# Engineering an antibody Fv against the SH2 domain of SH3 domain-binding protein 2

The target is the SH2 domain of mouse SH3 domain-binding protein 2.

Target sequence: VFVNTTESCEVERLFKATDPRGEPQDGLYCIRNSSTKSGKVLVVWDESSNKVRNYRIFEKDSKFYLEGEVLFASVGSMVEHYHTHVLPSHQSLLLRHPY

Starting Fv, numbered sequentially along each chain: VH: QITLKESGPTLVKPTQTLTLTCTFSGFSIATNPVDVSWIRQPPGKALEWLASILVDDRKYNNPSLKSRLTVTKDTSKNQVVLTMTNMDPVDTATYYCAREPMLFENNGPFAVWGQGTLVTVSS VL: DIQMTQSPSSLSTSVGDRVTITCRASQGISDALAWYQQKPGKAPKLLIYAANILQSGVASRFSGSGSGTDFTFTISSLQPEDVATYFCQQGDSIPLTFGQGTKLEIK

Backbone model:
């Protein structure tokens, strides 16, 4: 699931390439390093908006999170959680398909 | 409720060093992740980004002002401090501190701003 | 540096009219674009971020669209309280840069 690029536009291109019409599956996701911020970014295809969403992954005291109310012992457990729970600031977006 | 407030001198003479302090209320920068930026606006002109300090203390300065700017974070005082050397009348502006929303990677957007402080540089 | 070019520079229209303001980036910025409202003597107020996401507490008559280099900000039905200067900001690359603004007035 990890992609070796720091560029949002490169991941968006990679996601669009998964479908002949440039319409990736909703909830297609990967993780990349950030070029402009500390740490890593969870990238998710949001079909309803026809674009990627770039969530920052925070680490504090050996815990990981997207927003400070829900903490995880690992990035892996965080990803597993969002397979069944809607991502922050969204009505229906889940992690469905690893890239 | 999170608020930011700029404090410091409102009148500075040319060549002096300006020090501005941004104080957070309702939010601990020691325990919560935050990226903070300083932005200025000369009277009647566009906003100009000056500097940012990130959650891991990485710092970015506007290249056009690079050697004049220092930004620091004092988590024990809940403050972020901007120092700008060698002030000139063209630096007269309202100075703002602002925080980025911390959910998405984008630089900015700035959802929470201080009220701003006008700094006049005059001999 | 990424230059942000806004148009028009000023606009005068009637209450109830649709307002459209455009912002062009000198190079691709994906969706890293925000729109602000600023009234005289006040700090900017964020209206829209990530090109098309409405900030919490902002009226639904405000909207944004675009990706890459060309972006549009729309007020669907102008209200008296919308008299202000509006400007865009790119968040893709350091230094962060702002548009020069569009001054919106009511006829």
């Amino acid at each position: 699931v990890f992609v070796n690029t720091t560029e949002s536009c490169e991941v968006e291109r990679l996601f669009k390439a998964t479908d002949p019409r440039g319409e990736p599956q909703d909830g297609l996701y990967c993780i990349r390093n950030s070029s402009t911020k500390s740490g890593k970014v969870l990238v998710v295809w949001d079909e309803s908006s026809n674009k990627v969403r770039n969530y920052r992954i925070f680490e504090k005291d050996s815990k990981f999170y997207l927003e400070g109310e829900v903490l995880f012992a690992s990035v892996g457990s965080m990803v597993e959680h969002y397979h069944t729970h809607v991502l922050p600031s969204h009505q229906s977006l889940l992690l469905r398909h690893p890239y | 409720q999170i608020t930011l407030k700029e404090s410091g001198p409102t009148l500075v003479k040319p060549t002096q060093t300006l020090t501005l302090t941004c104080t957070f209320s309702g939010f601990s920068i020691a325990t919560n992740p935050v990226d903070v930026s300083w932005i200025r606006q000369p009277p009647g002109k566009a906003l100009e980004w000056l500097a940012s300090i990130l959650v891991d203390d990485r710092k970015y300065n506007n290249p056009s002002l690079k050697s004049r700017l220092t930004v620091t974070k004092d988590t024990s005082k809940n403050q972020v401090v901007l120092t700008m050397t060698n002030m000139d009348p063209v630096d007269t502006a309202t100075y703002y501190c602002a925080r980025e929303p911390m959910l998405f990677e984008n630089n900015g957007p700035f959802a929470v701003w201080g009220q701003g402080t006008l700094v006049t540089v005059s001999s | 540096d990424i230059q942000m070019t806004q148009s028009p520079s000023s606009l005068s229209t009637s209450v109830g009219d649709r307002v459209t303001i455009t912002c062009r980036a000198s190079q691709g910025i994906s969706d890293a674009l925000a729109w602000y409202q600023q009234k005289p003597g006040k700090a900017p107020k964020l209206l829209i971020y990530a090109a098309n996401i409405l900030q919490s507490g902002v009226a639904s008559r405000f909207s944004g669209s675009g990706s890459g280099t060309d972006f549009t900000f729309t007020i669907s039905s102008l209200q008296p309280e919308d008299v202000a200067t509006y400007f865009c900001q790119q968040g893709d690359s350091i230094p962060l840069t702002f548009g020069q603004g569009t001054k919106l007035e009511i006829k």

All structures and outcomes here are computed rather than measured, so every effect on binding is a prediction.

## The VH loops at target Arg32, Tyr55 and Phe58

Trial 1 swaps VH aspartate 56 to asparagine and VH glutamate 105 to glutamine, and the design ranks worse than the start. Glu105 forms a salt bridge with target Arg32. Gln105 still hydrogen-bonds to target Arg32 and Ser34, and adds Thr36, but it has no charge to pair with the arginine. Asn56 meanwhile gives up the hydrogen bond to target Ser38. The lost salt bridge is a plausible cause, although the swaps cannot be judged separately. Neither is kept.

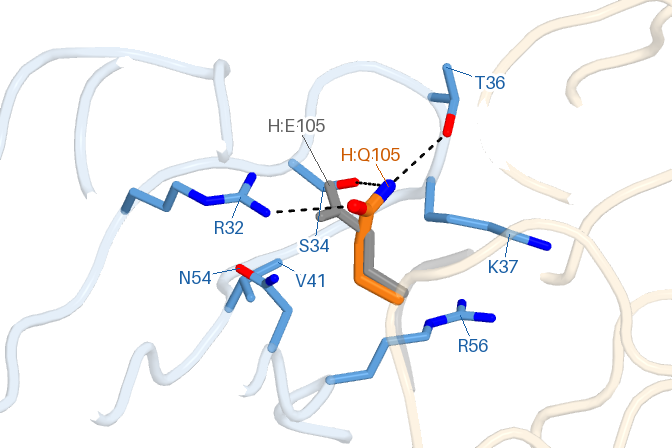
VH glutamate 105 to glutamine near target Arg32, Ser34 and Thr36, with the old side chain gray, the new one orange and the target's residues blue. Here and below, any dashes link polar atoms that lie close in one sampled model; only those that persist from model to model count as bonds in the text.

In trial 2, VH methionine 102 to proline ranks about the same. Both side chains rest against target Phe58, which suggests that the compact ring can stand in for the flexible methionine. Elsewhere, VL Tyr49 gains a hydrogen bond to target Ser89, while the backbone of VH Thr31 loses its bond to target Lys60. The start remains the best design so far.

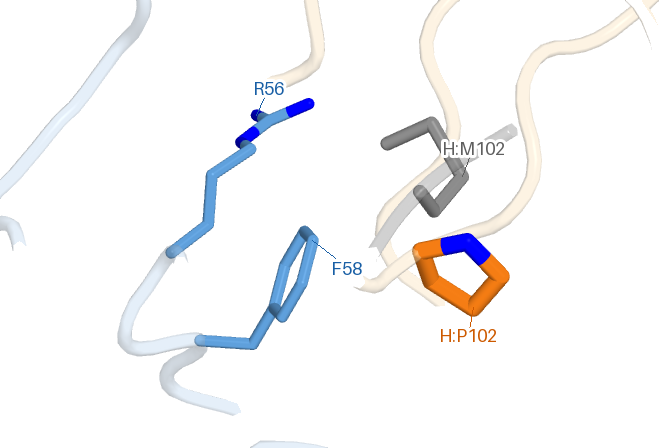
VH methionine 102 to proline, beside target Arg56 and Phe58.

Trial 3, VH phenylalanine 104 to histidine, ranks far worse. Phe104 lies against target Tyr55, whereas the histidine variant cannot be placed reliably on the target, so its contacts are unknown. A smaller, more polar ring may be a poor partner for the tyrosine. Phe104 stays.

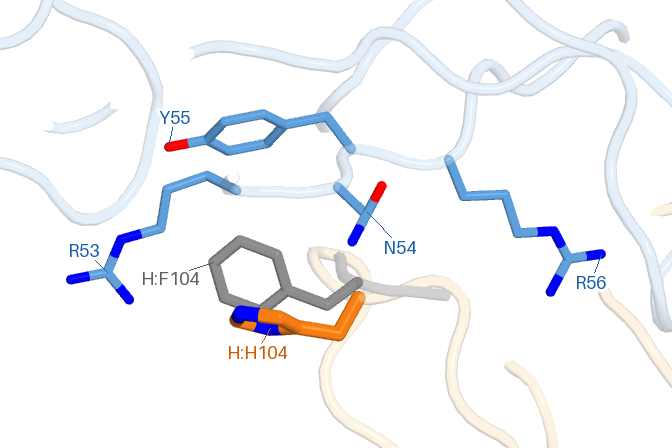
VH phenylalanine 104 to histidine, with target Arg53, Asn54, Tyr55 and Arg56.

## Around the target's Thr36 to Ser38 loop

Trial 4 changes VL isoleucine 94 to tyrosine, and the design ranks better. The isoleucine, in CDR-L3, has no stable contact with the target, but the longer tyrosine reaches target Thr36. VH Tyr60 and Asn107 also gain hydrogen bonds to that threonine, the former to its backbone. Enclosing Thr36 appears to outweigh the loss of the hydrogen bond between VH Asp56 and target Ser38. This becomes the best design so far.

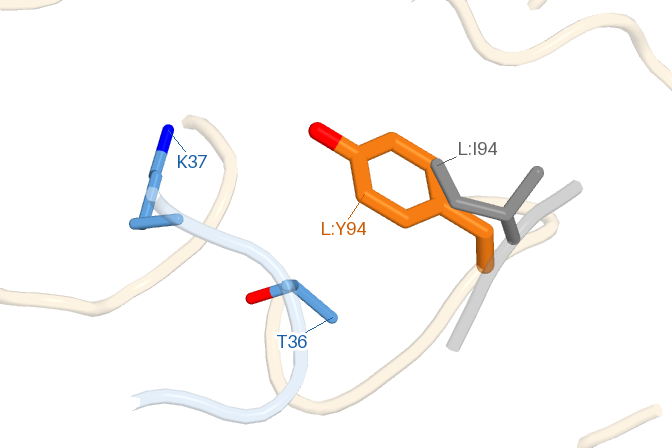
VL isoleucine 94 to tyrosine, near target Thr36 and Lys37.

With VH valine 55 to glutamate, trial 5 ranks better. The valine, in CDR-H2, only grazes target Ser38 and Arg56. Glutamate hydrogen-bonds to the serine and forms a salt bridge with the arginine, so the gain probably comes from matching a polar, positive patch with a carboxylate. VH Glu55 is carried forward alongside VL Tyr94.

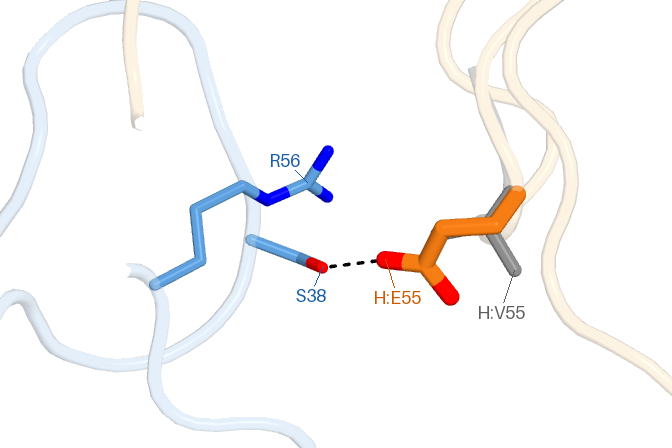
VH valine 55 to glutamate, with target Ser38 and Arg56.

Trial 6 swaps VH proline 109 to alanine and ranks far worse than the best design so far. Neither residue makes a lasting contact with the target, yet the interface shifts. VH Glu55 and Asp56 lose contacts with target Ser38, and VH Thr31 with target Lys60, while other CDR-H3 residues pick up target Ser35 and Leu66. Proline restricts the backbone and may hold this loop in shape. It is retained.

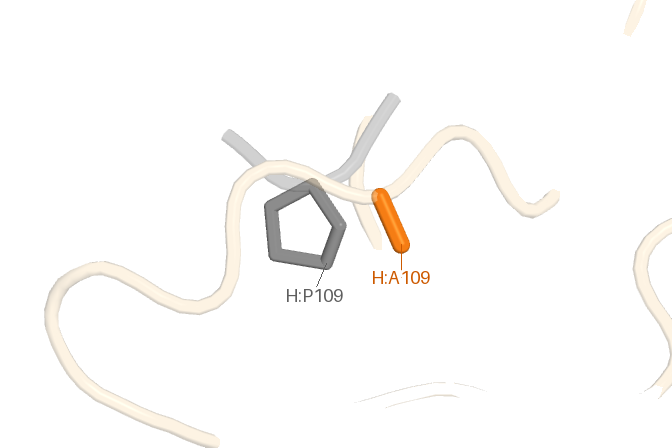
VH proline 109 to alanine, with no target residue close enough to draw.

Trial 7 combines VH glutamate 55 to alanine with VH methionine 102 to alanine, and the pair ranks far worse. Ala55 cannot make the glutamate's bonds to target Ser38 and Arg56. Ala102 still meets target Phe58, but has only a methyl group to offer. Either truncation could be responsible, and both are discarded.

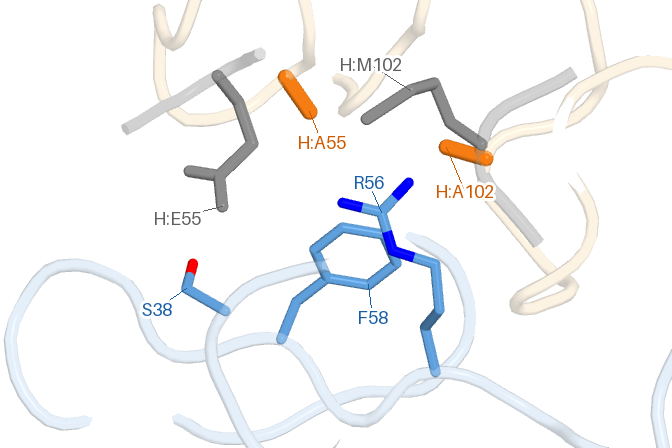
VH glutamate 55 to alanine and methionine 102 to alanine, with target Ser38, Arg56 and Phe58.

In trial 8, VH glycine 108 to asparagine ranks worse. Unlike the glycine, Asn108 hydrogen-bonds to target Lys37. However, its neighbor VH Asn107 lets go of target Thr36, and VL Asn52 loses its bond to target Lys51. Adding a side chain may disturb the loop more than the new bond repays, so Gly108 stays.

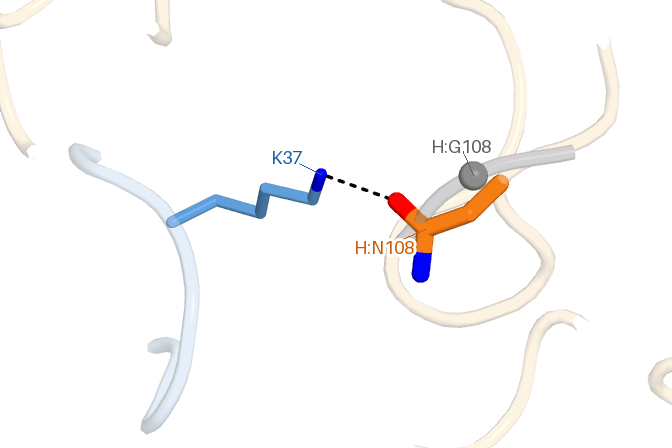
VH glycine 108 to asparagine, beside target Lys37.

## CDR-L2 and CDR-H3

Trial 9, VL isoleucine 53 to phenylalanine, leaves the ranking essentially unchanged. Isoleucine leans on target Arg53, and the larger ring extends to target Ser49 and Lys51 as well. VL Asn52, however, loses its hydrogen bond to target Arg53, so the effects may cancel. The swap is not kept.

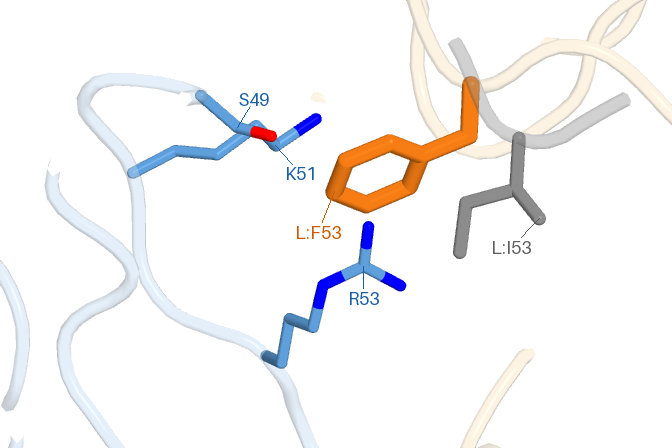
VL isoleucine 53 to phenylalanine, with target Ser49, Lys51 and Arg53.

Trial 10 pairs VH methionine 102 to alanine with VL asparagine 52 to serine, and the result ranks far worse. Asn52 hydrogen-bonds to target Ser49, Lys51 and Arg53, whereas the shorter serine keeps only Lys51. Ala102 still touches target Phe58, but other VH residues lose contacts with target Lys37, Ser38 and Lys60. Ala102 is common to this trial and trial 7, which makes it a suspect without isolating it. Both swaps are dropped.

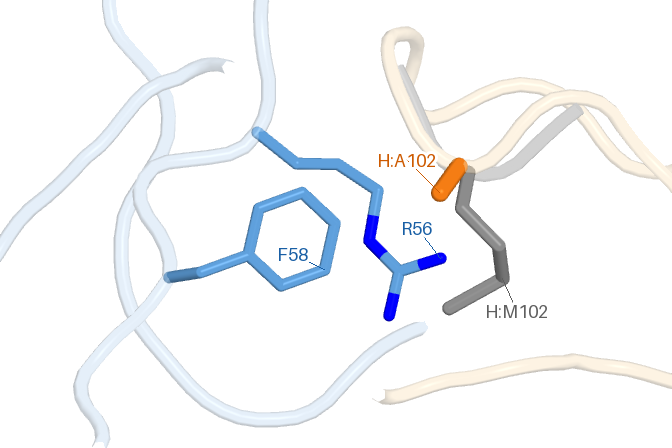
VH methionine 102 to alanine, near target Arg56 and Phe58.

Trial 11 changes VH proline 101 to leucine and VH asparagine 106 to aspartate, and together they rank better. Position 101 has no persistent target contact before or after, and position 106 only brushes target Lys37 in either form. The differences lie elsewhere. VH Asn32 and VL Tyr49 gain hydrogen bonds to target Lys60 and Ser89, respectively, and VH Phe104 settles against target Arg53, while some contacts with target Thr36 and Lys37 disappear.

Direct contacts do not explain the gain. CDR-H3 may sit differently, or the added negative charge may suit this basic surface. Both swaps enter the best design so far, and neither can be credited alone.

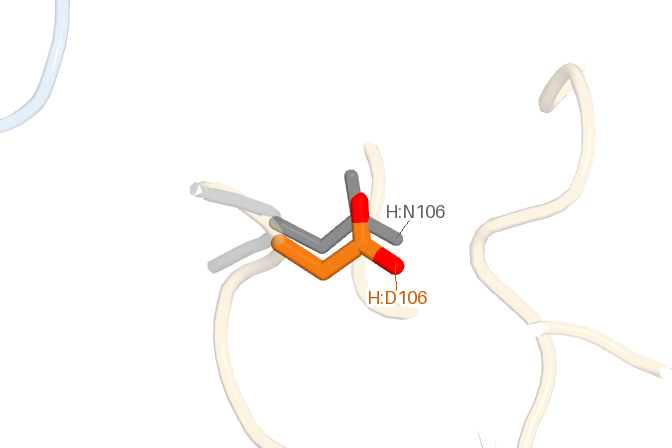
VH asparagine 106 to aspartate, with no target residue near enough to be shown.

Trial 12 makes the swap of VL asparagine 52 to serine by itself, and it ranks about the same. The asparagine's hydrogen bond to target Arg53 goes, as does the bond from the VL Ala50 backbone to target Lys51, apparently at little cost. This points further toward VH Ala102 as the problem in trial 10, although the surrounding design has since changed. Asn52 remains.

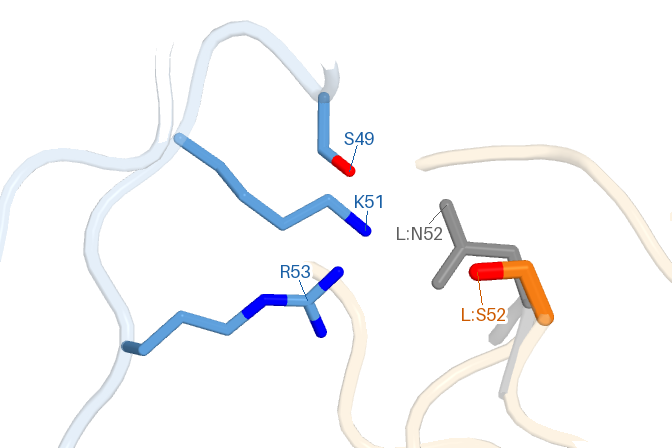
VL asparagine 52 to serine, with target Ser49, Lys51 and Arg53.

## The VH loops along target Asn54 to Arg56

In trial 13, VH glutamate 55 to aspartate ranks roughly level with the best design so far. The shorter acid preserves both the hydrogen bond to target Ser38 and the salt bridge with target Arg56. The carboxylate therefore seems to matter more than the length of the side chain. Glu55 stays.

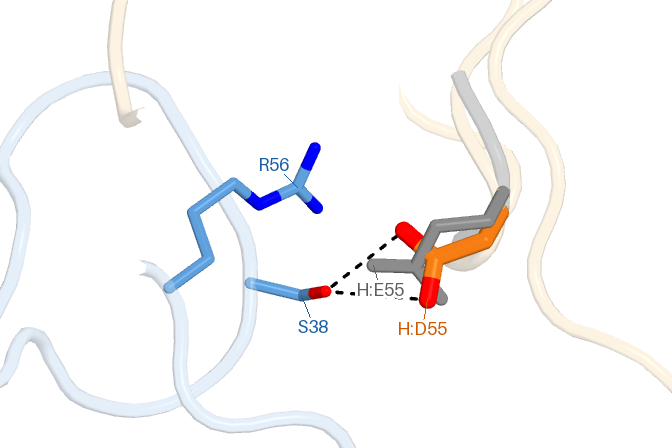
VH glutamate 55 to aspartate, beside target Ser38 and Arg56.

Trial 14 swaps VH leucine 103 to phenylalanine and VL alanine 51 to threonine, and the design ranks far worse. Leu103 fits against target Tyr55 and Pro88, and its backbone pairs with that of target Arg56. Phe103 keeps the latter contacts but loses Tyr55, perhaps because the rigid ring fits less well. Thr51 lacks even the alanine's slight contact with target Lys51, and neighboring VL Ala50 loses its backbone bond to that lysine. Either swap may contribute, and neither is kept.

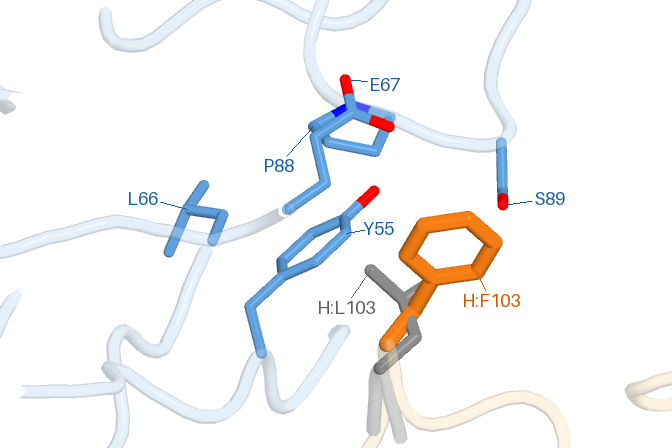
VH leucine 103 to phenylalanine, among target Tyr55, Leu66, Pro88 and Ser89.

Trial 15, VH glutamate 105 to methionine, ranks far worse. Methionine keeps the backbone pairing with target Asn54 and lies against target Lys37, Val41 and Arg56, but it forfeits the salt bridge with target Arg32 and the hydrogen bond to Ser34. Nonpolar contact seems a poor substitute for charge here, which also fits the result with glutamine in trial 1. Glu105 is retained.

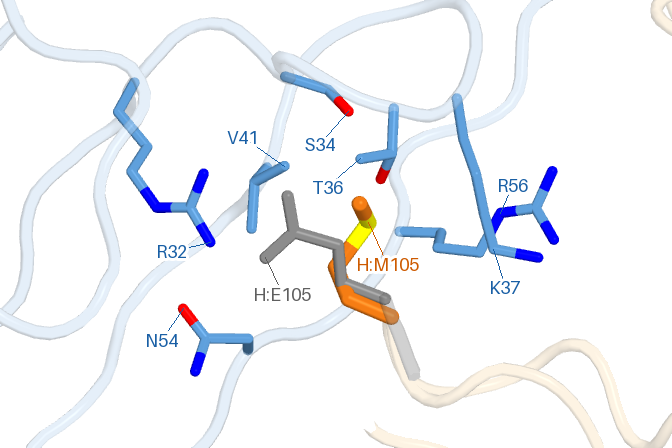
VH glutamate 105 to methionine, with target Arg32, Ser34, Lys37, Val41, Asn54 and Arg56.

## The whole interface

The best design overall comes from trial 11 and ranks far better than the start. It carries VL isoleucine 94 to tyrosine, together with VH valine 55 to glutamate, proline 101 to leucine and asparagine 106 to aspartate. Its interface is predicted with confidence.

Final design: VH: QITLKESGPTLVKPTQTLTLTCTFSGFSIATNPVDVSWIRQPPGKALEWLASILEDDRKYNNPSLKSRLTVTKDTSKNQVVLTMTNMDPVDTATYYCARELMLFEDNGPFAVWGQGTLVTVSS VL: DIQMTQSPSSLSTSVGDRVTITCRASQGISDALAWYQQKPGKAPKLLIYAANILQSGVASRFSGSGSGTDFTFTISSLQPEDVATYFCQQGDSYPLTFGQGTKLEIK

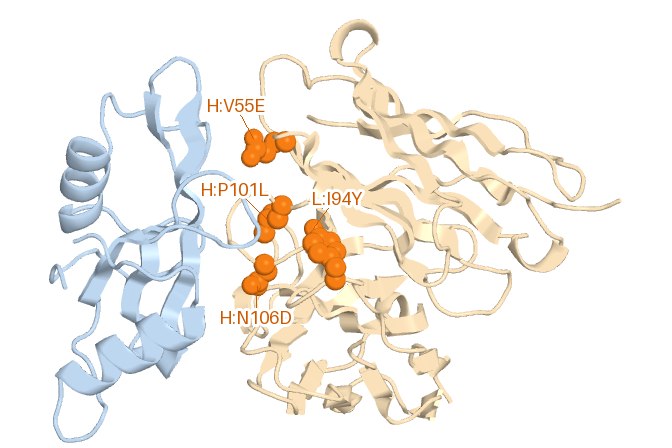
The final complex, with the target pale blue, the binder pale orange and the side chains that differ from the start as orange spheres.

The predictions favor a binder that meets this target's basic residues with acids: glutamate at VH 105 for target Arg32, and glutamate or aspartate at VH 55 for target Arg56. VH Asp35, VH Glu100 and VL Asp31 also form modeled salt bridges, though no trial tests them. Beside these charges, the predictions favor a nonpolar stretch in CDR-H3, with methionine or proline at VH 102 against target Phe58, and VH Leu103 and Phe104 against target Tyr55.

Supporting positions matter too. VH Leu101 and Asp106 are favored as a pair, and tyrosine is favored at VL 94, although its contact with target Thr36 does not persist in the final model. VL 52 and 53 tolerate the swaps tried.

The predictions argue against removing the charge at VH 105, placing histidine at VH 104, or disturbing VH Gly108 and Pro109, which probably shape the loop. On the less certain evidence of paired swaps, they also disfavor alanine at VH 55 or 102, and phenylalanine at VH 103 combined with threonine at VL 51.